# Side-chain replacements in an antibody Fv designed against V-type ATPase subunit F

Target, the probable V-type proton ATPase subunit F of Caenorhabditis elegans: MASAAKGKILAVIGDEDTVVGFLLGGVGELNKARKPNYLIVDKQTTVQEIEEAFNGFCARDDIAIILINQHIAEMIRYAVDNHTQSIPAVLEIPSKEAPYDPSKDSILNRARGLFNPEDFR

Starting Fv: VH: QVQLQESGPGLVKPSQTLSLTCSFSGFVFTHRNRAVGWIRQPSGKGLEWLAYIQYKRDPYYNPSLKSRLTISKDTSKNQVSLKITSVTAADTAVYFCARGTLFGIQYWGQGTLVTVSS VL: DIQMTQSTSSLSASVGDRVTITCRASQRISNSLAWYQQKPGKAVKLLIYYASNLYSGVPSRFSGSGSGTDYTLTISSLQQEDFATYFCQQSDYLPLTFGQGTKLEIK

In silico complex, binder last:
């Protein structure tokens, strides 16, 4: 159980403030020889680039969690929805400009399907 | 649409410095996750990555050639340049400029042939 | 450096054939494997990224598979325009490295 997550890292897809905040907060860059674990999304970033980043992070076997601003996840909602594997986990997070809406969170909706309320009665 | 075009000298004498310029359009270089770089292909051989540069990050070089390579950028002109010092016949190749991301090299120039001959 | 090996340098095939091209990495590369198509006089095209993801605009007859060190490009029904040289490339570690290429020729 614990060894399945050992050696895995986080990925971040977000606006500059979000990504820089995680880098400064110790999420950490990969070493200089390794590919980055983040995508900074700005006005120049296309939906295709965001989708490619998301699909790439899902395909990497060293990423356990993808953190993504919810408003960016909405731009690629079909890709997020189609990600049904438990690893990497996808966590939608707020930004200054777009408050988090739990009703749109695809991962939260899938988690509700994993827990049947009748199992706890 | 994304376009990249290489320009170079065509012919260079041994021991001289090879200088290449990539002019590009259709994307903004200032995004941190976009990289412009150089790949070469000697005649009858495979592709060899040389270097890439990103906005506001140190360049990355192929270690086997690092002492001879310099990559630089001019963001105001949408240009990236490569210099290779002390060239030999082994540096004869088609040189490609390319734009990539973490996820692959999406856009390639047509390539420019550079021949090193005395 | 991570060595990428394409054991077959040339393949002959006919239109309509199923073609498989293989690529082996000298160590695990986290599925960070791309496939490219190179034709004379044309820009190199990205086909597959992260081992199995089809790049936008690439025909669905192209597919990628594999993990760890062993990767495969498949063309399910070869078309006339598919005769080209195909390269794999890893991006897990610098330097970025390419396979030697597999030339697909008309039988």
């Amino acid at each position: 159980m614990a060894s399945a997550a050992k050696g895995k890292i986080l990925a971040v897809i977000g606006d500059e403030d979000t990504v820089v905040g995680f880098l400064l907060g110790g999420v950490g860059e990969l070493n200089k020889a390794r590919k980055p674990n983040y995508l900074i999304v700005d006005k120049q970033t296309t939906v295709q680039e965001i989708e490619e980043a998301f699909n790439g992070f899902c395909a990497r076997d060293d990423i356990a969690i993808i953190l993504i601003n919810q408003h960016i996840a909405e731009m690629i909602r079909y890709a997020v929805d189609n990600h049904t594997q438990s690893i990497p986990a996808v966590l939608e997070i707020p930004s200054k400009e777009a408050p988090y809406d739990p009703s749109k969170d695809s991962i939260l909706n899938r988690a509700r399907g994993l827990f049947n309320p009748e199992d706890f009665r | 649409q994304v376009q990249l075009q290489e320009s170079g000298p065509g012919l260079v004498k041994p021991s001289q410095t090879l200088s290449l310029t990539c002019s590009f359009s259709g994307f903004v270089f200032t995004h941190r996750n976009r990289a412009v770089g150089w790949i070469r292909q000697p005649s009858g051989k495979g592709l060899e990555w040389l270097a890439y540069i990103q906005y506001k990050r140190d360049p990355y070089y192929n270690p086997s050639l690092k002492s001879r390579l310099t990559i630089s950028k001019d963001t105001s002109k949408n240009q990236v340049s490569l210099k290779i010092t002390s060239v030999t016949a082994a540096d004869t190749a088609v040189y490609f400029c390319a734009r990539g991301t973490l996820f692959g090299i999406q856009y390639w120039g047509q390539g420019t042939l550079v021949t090193v001959s005395s | 450096d991570i060595q990428m090996t394409q054991s077959t340098s040339s393949l002959s095939a006919s239109v309509g054939d199923r073609v498989t091209i293989t690529c082996r990495a000298s160590q695990r590369i986290s599925n960070s494997l791309a496939w490219y198509q190179q034709k004379p006089g044309k820009a190199v095209k990205l086909l597959i990224y992260y081992a199995s993801n089809l790049y936008s605009g690439v025909p669905s007859r192209f597919s990628g598979s594999g993990s760890g060190t062993d990767y495969t490009l498949t063309i399910s029904s070869l078309q006339q325009e598919d005769f080209a040289t195909y390269f794999c490339q890893q991006s897990d570690y610098l330097p970025l490295t390419f396979g030697q290429g597999t030339k697909l020729e008309i039988k």

The site comprises a basic loop (Lys32 to Pro36), a strand (Tyr38 to Ile40), and a helical face (Gln48 to Ala59) with its flanking loops. Target residues carry no prefix, while H: and L: mark the binder's heavy and light chains, each numbered sequentially. All structures and effects on binding come from computation, not experiment. Each variant is built on and compared with the reference, the best design so far.

## Variant 1

The replacements are H:His31 to Thr, H:Asn33 to Gly and H:Phe103 to Leu. The histidine hydrogen-bonds to Thr45 and the Ile40 backbone, the asparagine touches Leu39, and the phenylalanine covers Glu52 and Ala53.

The variant ranks far lower than the start. It cannot be placed reliably on the target, so contacts cannot identify the cause.

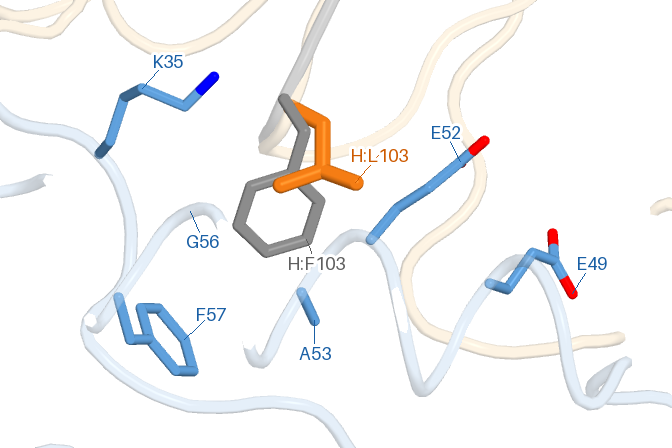
H:Phe103 to Leu near Glu52, Ala53 and Phe57, with the old side chain gray, the new orange and target residues blue. Here and below, any dashes link polar atoms that lie close in one sampled model; a bond that most other predictions lack is treated as absent in the text.

## Variant 2

H:His31 to Val removes the hydrogen-bonding ring beside Ile40 and Thr45, while H:Leu102 to Phe enlarges a residue lying against Pro36 and Phe57.

The modelled interface improves, and this becomes the reference. H:Val31 rests on Gln44, and H:Phe102 keeps the leucine's partners. An aromatic ring may fill this hydrophobic patch better, although neither replacement is tested alone.

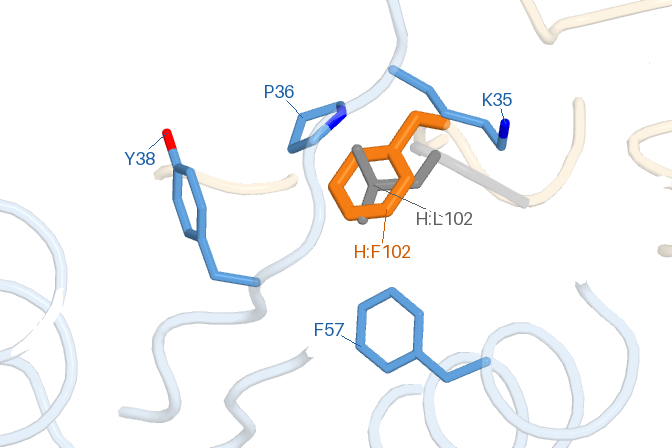
H:Leu102 to Phe beside Pro36, Tyr38 and Phe57.

## Variant 3

L:Tyr93 to Glu replaces a ring that lies against Ala33 and Arg34.

The variant ranks slightly higher and is carried forward. The glutamate only grazes those residues, while L:Ser30 trades its hydrogen bond to Arg34 for one to Asp61. Negative charge may suit the basic loop even without a salt bridge.

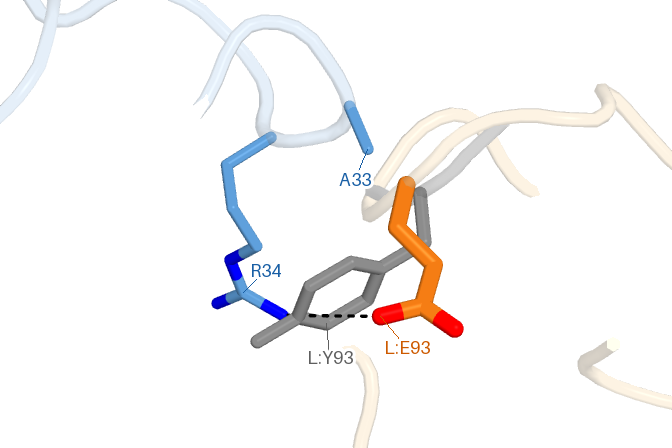
L:Tyr93 to Glu beside Ala33 and Arg34.

## Variant 4

This variant combines H:Arg57 to Leu, L:Tyr55 to Lys and L:Leu94 to Lys. The original residues respectively hydrogen-bond to Tyr38, touch Glu52, and hold Ala33 through packing and a backbone hydrogen bond.

Predicted binding hardly changes, and the reference stands. L:Lys55 forms a salt bridge with Glu52, while H:Leu57 loses the Tyr38 bond. L:Lys94 retains the Ala33 contacts, plausibly because backbone pairing depends little on the side chain.

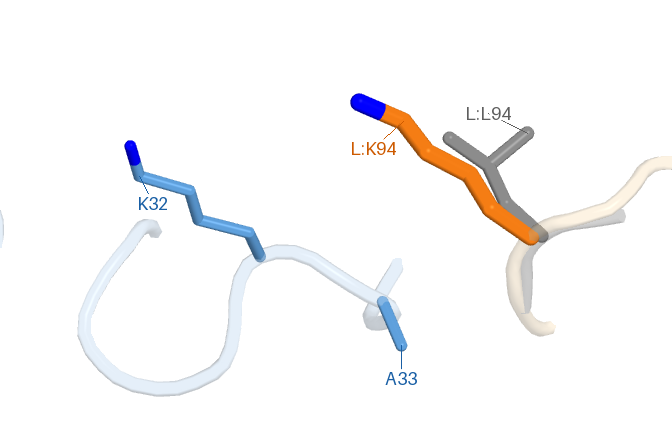
L:Leu94 to Lys beside Lys32 and Ala33.

## Variant 5

H:Tyr60 to Trp, L:Tyr49 to Asn and L:Asp92 to Gln are made together. In the reference, H:Tyr60 touches Lys32, framework residue L:Tyr49 lies on Glu52 and Asn55, and L:Asp92 forms a salt bridge with Lys35.

The modelled interaction gets much weaker. H:Trp60 still touches Lys32, but L:Asn49 loses the helix and L:Gln92 holds Lys35 only through hydrogen bonds. Lost aromatic packing, lost charge pairing or both could be responsible.

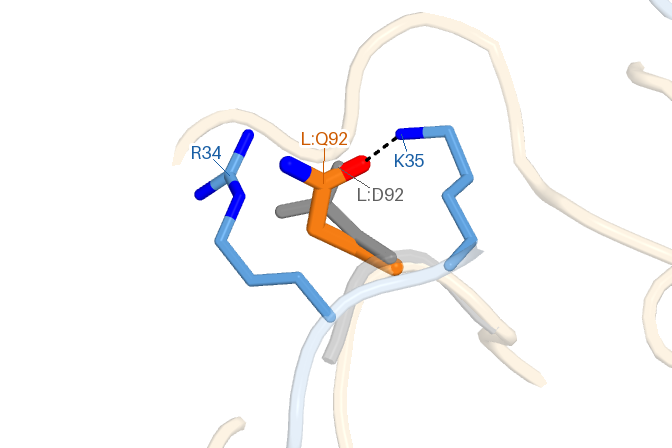
L:Asp92 to Gln beside Arg34 and Lys35.

## Variant 6

The replacements are H:Arg32 to Ser, H:Asn33 to Gly and H:Thr101 to Phe. The arginine pairs with Glu16 and touches Ile40, the asparagine contacts Leu39 and the Ile40 backbone, and the threonine skims Glu49.

The set is expected to enhance affinity and becomes the reference. H:Ser32 stays against Ile40, while neither H:Gly33 nor H:Phe101 makes a persistent contact in this model. The contacts do not explain the gain.

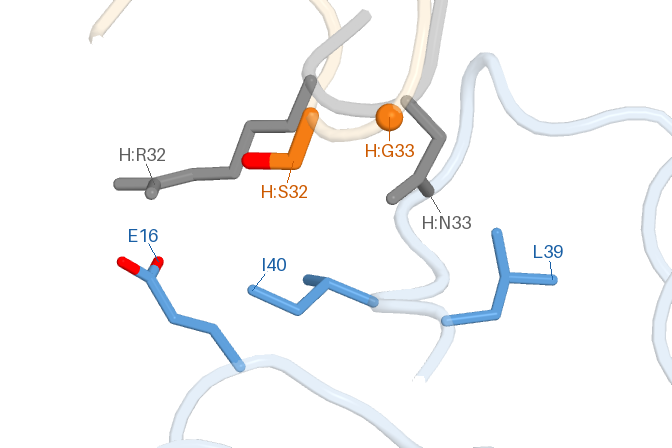
H:Arg32 to Ser and H:Asn33 to Gly, with Glu16, Leu39 and Ile40.

## Variant 7

H:Val31 to Ser, H:Phe103 to Val and L:Glu93 to Ser each shorten a side chain. The valine touches Gln44, the phenylalanine spans Glu52, Ala53 and Phe57, and the glutamate grazes Ala33.

The variant ranks level with the reference and is not retained. H:Ser31 hydrogen-bonds to Asp42, H:Val103 reaches only Glu52, and L:Ser93 brushes Arg34. New polar contacts may offset the reduced packing.

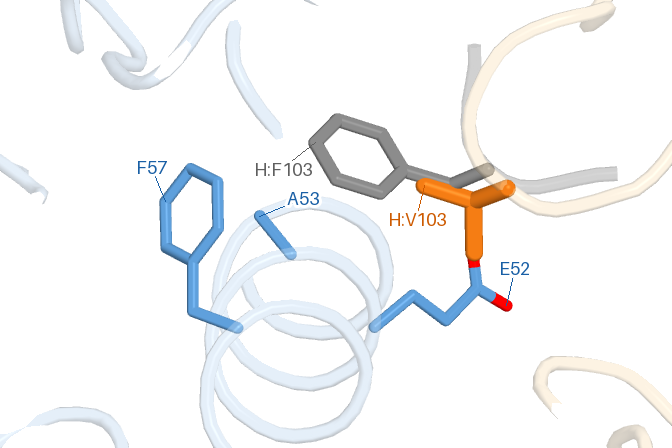
H:Phe103 to Val beside Glu52, Ala53 and Phe57.

## Variant 8

This variant carries H:Arg99 to Tyr, L:Tyr55 to Ser and L:Asp92 to Glu. Beforehand, H:Arg99 and L:Asp92 form salt bridges with Glu49 and Lys35 respectively, and L:Tyr55 hydrogen-bonds to Gln48.

The modelled interface deteriorates sharply. L:Glu92 preserves its salt bridge, but H:Tyr99 offers Glu49 only a hydrogen bond and L:Ser55 disengages. CDR-H1 also loses contacts with Ile40 and Gln44. Removing positive charge beside the acidic helix is one possible cause.

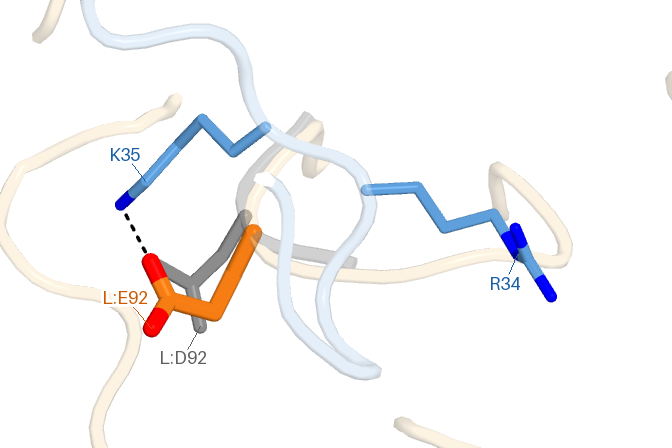
L:Asp92 to Glu beside Arg34 and Lys35.

## Variant 9

L:Ser32 to Trp and L:Glu93 to Lys alter residues with marginal contacts, the serine to Lys35 and Arg60 and the glutamate to Ala33.

The pair is expected to reduce affinity greatly, and no dependable binding geometry emerges. Added bulk in CDR-L1 or positive charge beside the basic loop could interfere, but the two are not separated.

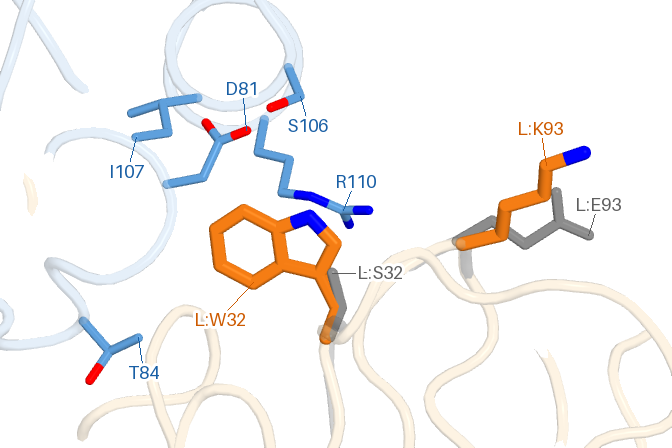
L:Ser32 to Trp and L:Glu93 to Lys, with the old binder overlaid on the new pose near Asp81, Thr84 and Arg110.

## Variant 10

H:Phe103 to Val is now made alone, removing the ring that covers Glu52, Ala53 and Phe57.

The modelled interaction is about as strong as before, and the reference stays. Valine touches only Glu52, suggesting that the ring's broader coverage is dispensable.

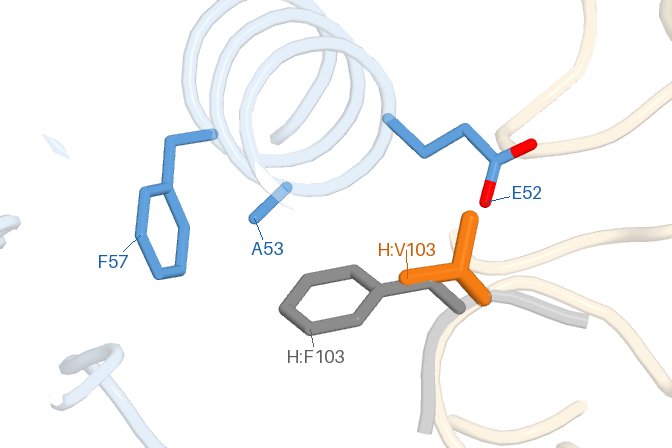
H:Phe103 to Val with Glu52, Ala53 and Phe57.

## Variant 11

H:Phe103 to Leu alters the same helix contact, and L:Ser30 to Asn replaces a hydrogen-bond partner of Asp61.

The variant ranks far lower. Its placement is too uncertain to show whether one replacement or their combination is responsible.

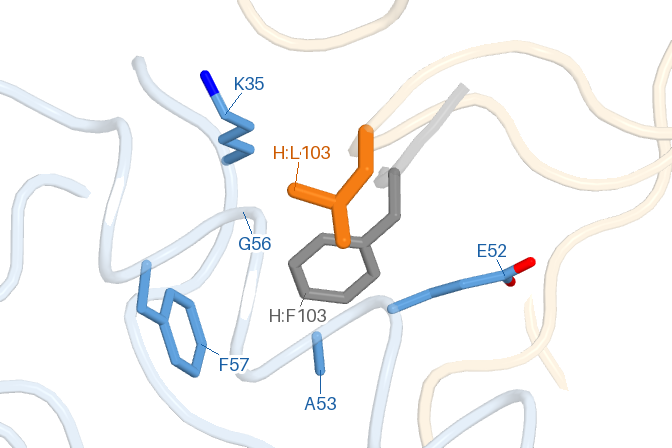
H:Phe103 to Leu near Lys35, Glu52 and Phe57.

## Variant 12

H:Arg57 to Leu, on its own, removes a side chain that hydrogen-bonds to Tyr38.

Expected affinity is essentially unchanged, so arginine stays. Leucine makes no lasting contact, while the light chain gains contacts with Lys35. The Tyr38 bond appears minor or readily compensated.

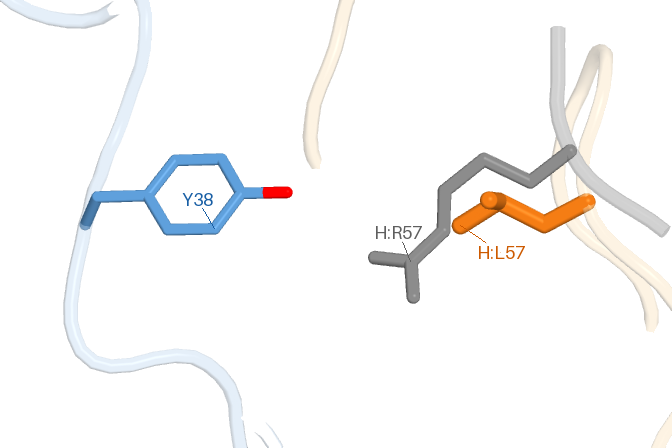
H:Arg57 to Leu beside Tyr38.

## Variant 13

H:Gly100 to Glu adds a side chain at a CDR-H3 position with no stable target contact.

The modelled interface improves slightly, giving a new reference. The glutamate also stays clear of the target, but H:Phe103 and L:Ser32 gain contacts with Lys35. The effect may be indirect, perhaps through loop shape, since glutamate restricts the backbone more than glycine does.

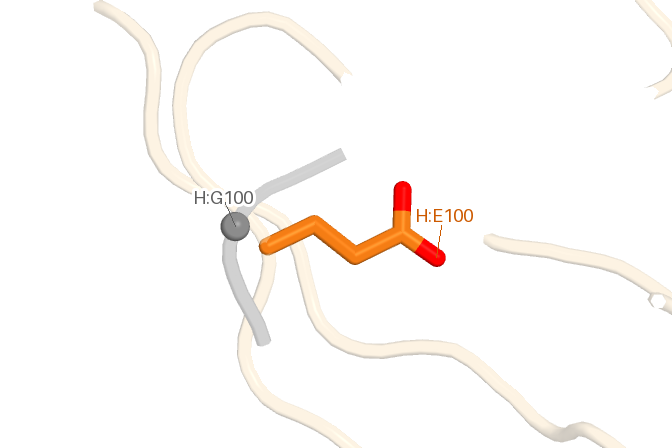
H:Gly100 to Glu, with no target residue near enough to draw.

## Variant 14

L:Leu94 to Ile moves the branch point of a side chain that lightly touches Lys32 and Ala33.

The ranking is about the same, and leucine is kept. Isoleucine rests on Ala33 and pairs with its backbone. Together with the lysine in variant 4, this suggests a tolerant position.

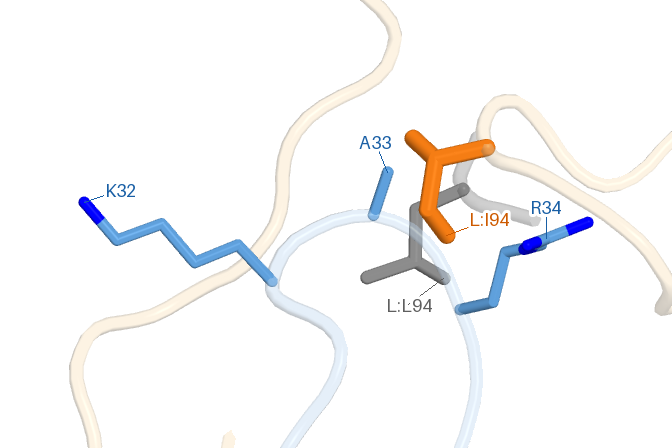
L:Leu94 to Ile beside Lys32, Ala33 and Arg34.

## Variant 15

H:Tyr60 to Ser, H:Phe101 to Asn and L:Tyr49 to Asn exchange rings for small polar groups. H:Tyr60 touches Lys32, and L:Tyr49 contacts Glu52 and Asn55. In the current reference, H:Phe101 lies across Leu39, Glu49, Glu52 and Ala53.

The modelled interaction gets weaker. The binder shifts, H:Ser60 disengages, and both asparagines hydrogen-bond to Glu52. These bonds apparently fail to replace aromatic packing on the helix, a reading consistent with variant 5.

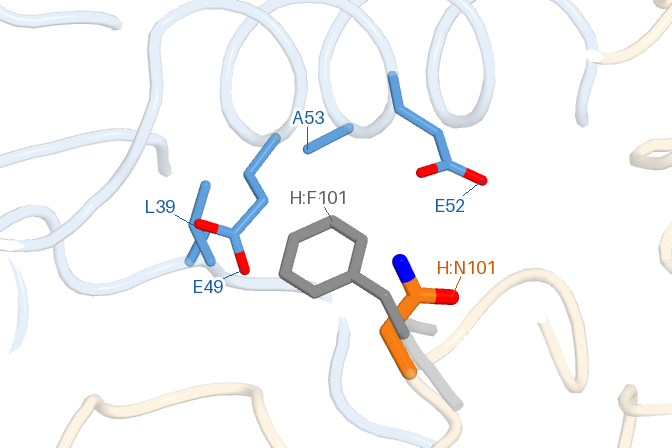
H:Phe101 to Asn among Leu39, Glu49, Glu52 and Ala53.

## Variant 16

The replacements are H:Arg34 to Asn, L:Asn53 to Ser and L:Tyr55 to Lys. The arginine pairs with Glu49 and bonds to the Gln44 backbone, the asparagine skims Asn55, and the tyrosine contacts Gln48 and Glu52.

Predicted affinity holds steady, and the reference remains. In a shifted pose, H:Asn34 and L:Lys55 lack regular partners and L:Ser53 grazes Ala59. New hydrogen bonds from H:Thr30 and H:Gln54 may compensate.

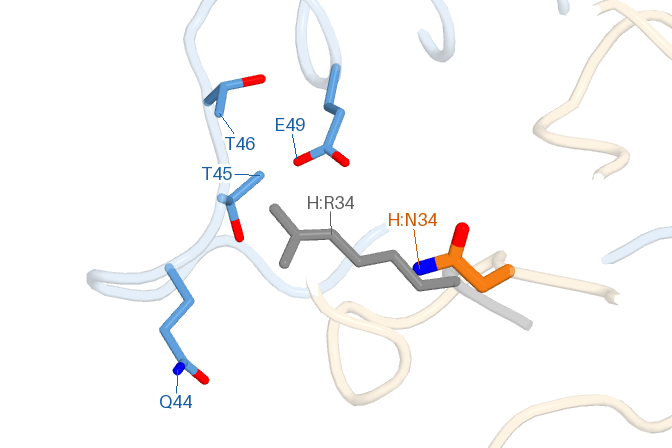
H:Arg34 to Asn near Gln44, Thr45 and Glu49.

## Variant 17

H:Phe101 to Ser and H:Phe103 to Ala accompany L:Ser30 to Asn. The first ring covers Leu39 and the helix, the second now touches Lys35 and Pro36, and L:Ser30 hydrogen-bonds to Asp61.

The variant ranks alongside the reference without displacing it. H:Ser101 and L:Asn30 make only glancing contacts, and H:Ala103 touches Glu52. H:Phe102 gains contacts with Lys35 and Glu52, possibly making up for its smaller neighbors.

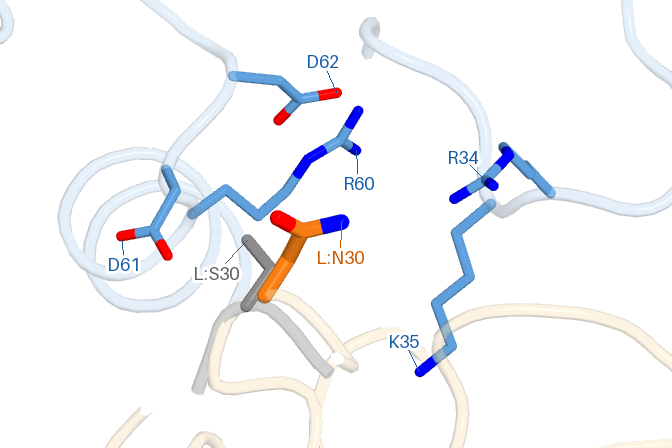
L:Ser30 to Asn near Arg34, Arg60 and Asp61.

## Variant 18

H:Phe101 to Tyr adds a hydroxyl to the ring covering Leu39 and the helix, while L:Ser30 to Asn again alters the partner of Asp61.

This combination is expected to reduce affinity. H:Tyr101 engages only Glu49, and L:Asn30 bonds to the backbone of Asp61 but not its side chain. Either could contribute, although variant 17 shows that losses at both positions can be absorbed.

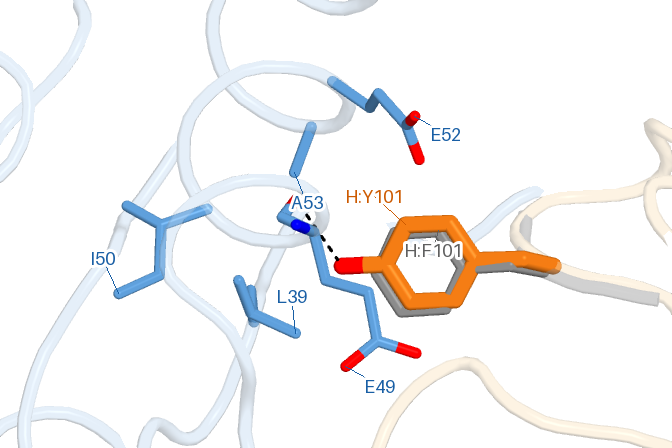
H:Phe101 to Tyr among Leu39, Glu49, Glu52 and Ala53.

## Variant 19

H:Arg34 to Ile, H:Tyr60 to Asp and H:Phe103 to Leu are combined. The arginine engages Gln44 and Glu49, the tyrosine touches Lys32, and the phenylalanine lies on Lys35 and Pro36.

The modelled interaction gets stronger, and the variant becomes the reference. The binder shifts, with H:Asp60 forming a salt bridge to target Arg34, H:Leu103 resting on Glu52 and Asn55, and H:Ile34 only brushing Glu49. H:Arg99 also loses its Glu49 salt bridge. Charge pairing with the basic loop may outweigh these losses, but no replacement is isolated. H:Leu103 also occurs in variants 1 and 11, so its accompanying replacements appear to matter.

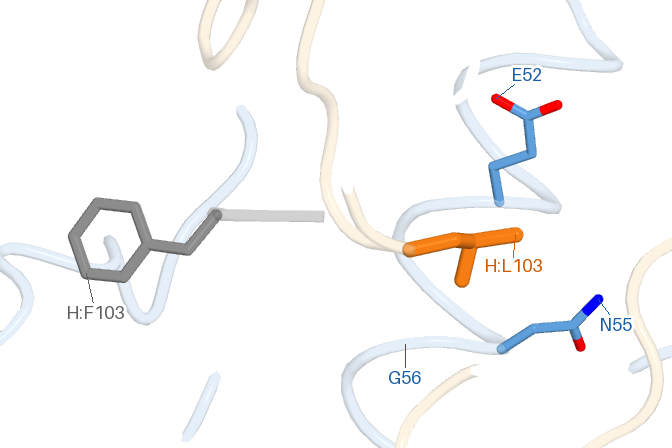
H:Phe103 to Leu near Glu52, Asn55 and Gly56, with the old binder overlaid on the new pose.

## What the predictions favor

Variant 19 is the best design overall and ranks far higher than the start. It accumulates the replacements of variants 2, 3, 6, 13 and 19, and its interface is confidently predicted.

Final Fv: VH: QVQLQESGPGLVKPSQTLSLTCSFSGFVFTVSGIAVGWIRQPSGKGLEWLAYIQYKRDPDYNPSLKSRLTISKDTSKNQVSLKITSVTAADTAVYFCAREFFLGIQYWGQGTLVTVSS VL: DIQMTQSTSSLSASVGDRVTITCRASQRISNSLAWYQQKPGKAVKLLIYYASNLYSGVPSRFSGSGSGTDYTLTISSLQQEDFATYFCQQSDELPLTFGQGTKLEIK

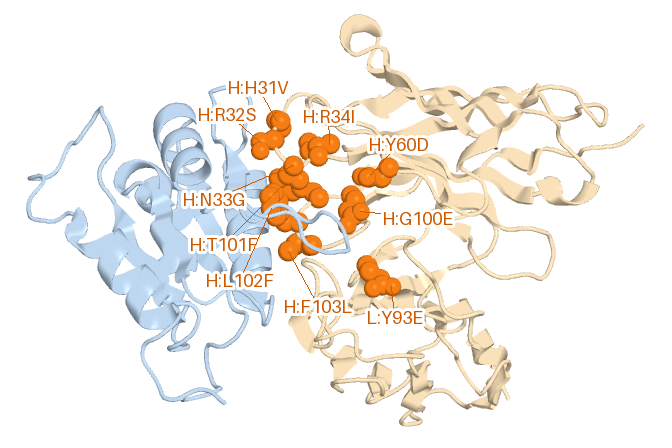
The final complex, with the target pale blue, the binder pale orange and side chains that differ from the start as orange spheres.

The predictions favor a hydrophobic CDR-H3 center, with H:Phe102 against Pro36, Leu39, Ala53 and Phe57, and H:Phe101 along the helix. Smaller nonpolar residues can serve at H:103, depending on context. Aromatic L:Tyr49 and L:Tyr50 cover the helix end at Ala59, while compact H:Val31 and H:Ser32 fit against Gln44 and Ile40, and L:Ser30 hydrogen-bonds to Asp61.

The basic loop appears to prefer acidic partners at H:60, L:92 and L:93, supported by backbone hydrogen bonds from CDR-L3. Salt bridges to Glu49 are not required in the final pose, and H:57 and L:94 tolerate the alternatives tried.

The cautions all rest on combined replacements. The predictions disfavor asparagine at L:49, bulk at L:32 together with lysine at L:93, and the sets that replace L:Asp92 or H:Arg99. They also argue against pairing asparagine at L:30 with tyrosine at H:101 or leucine at H:103.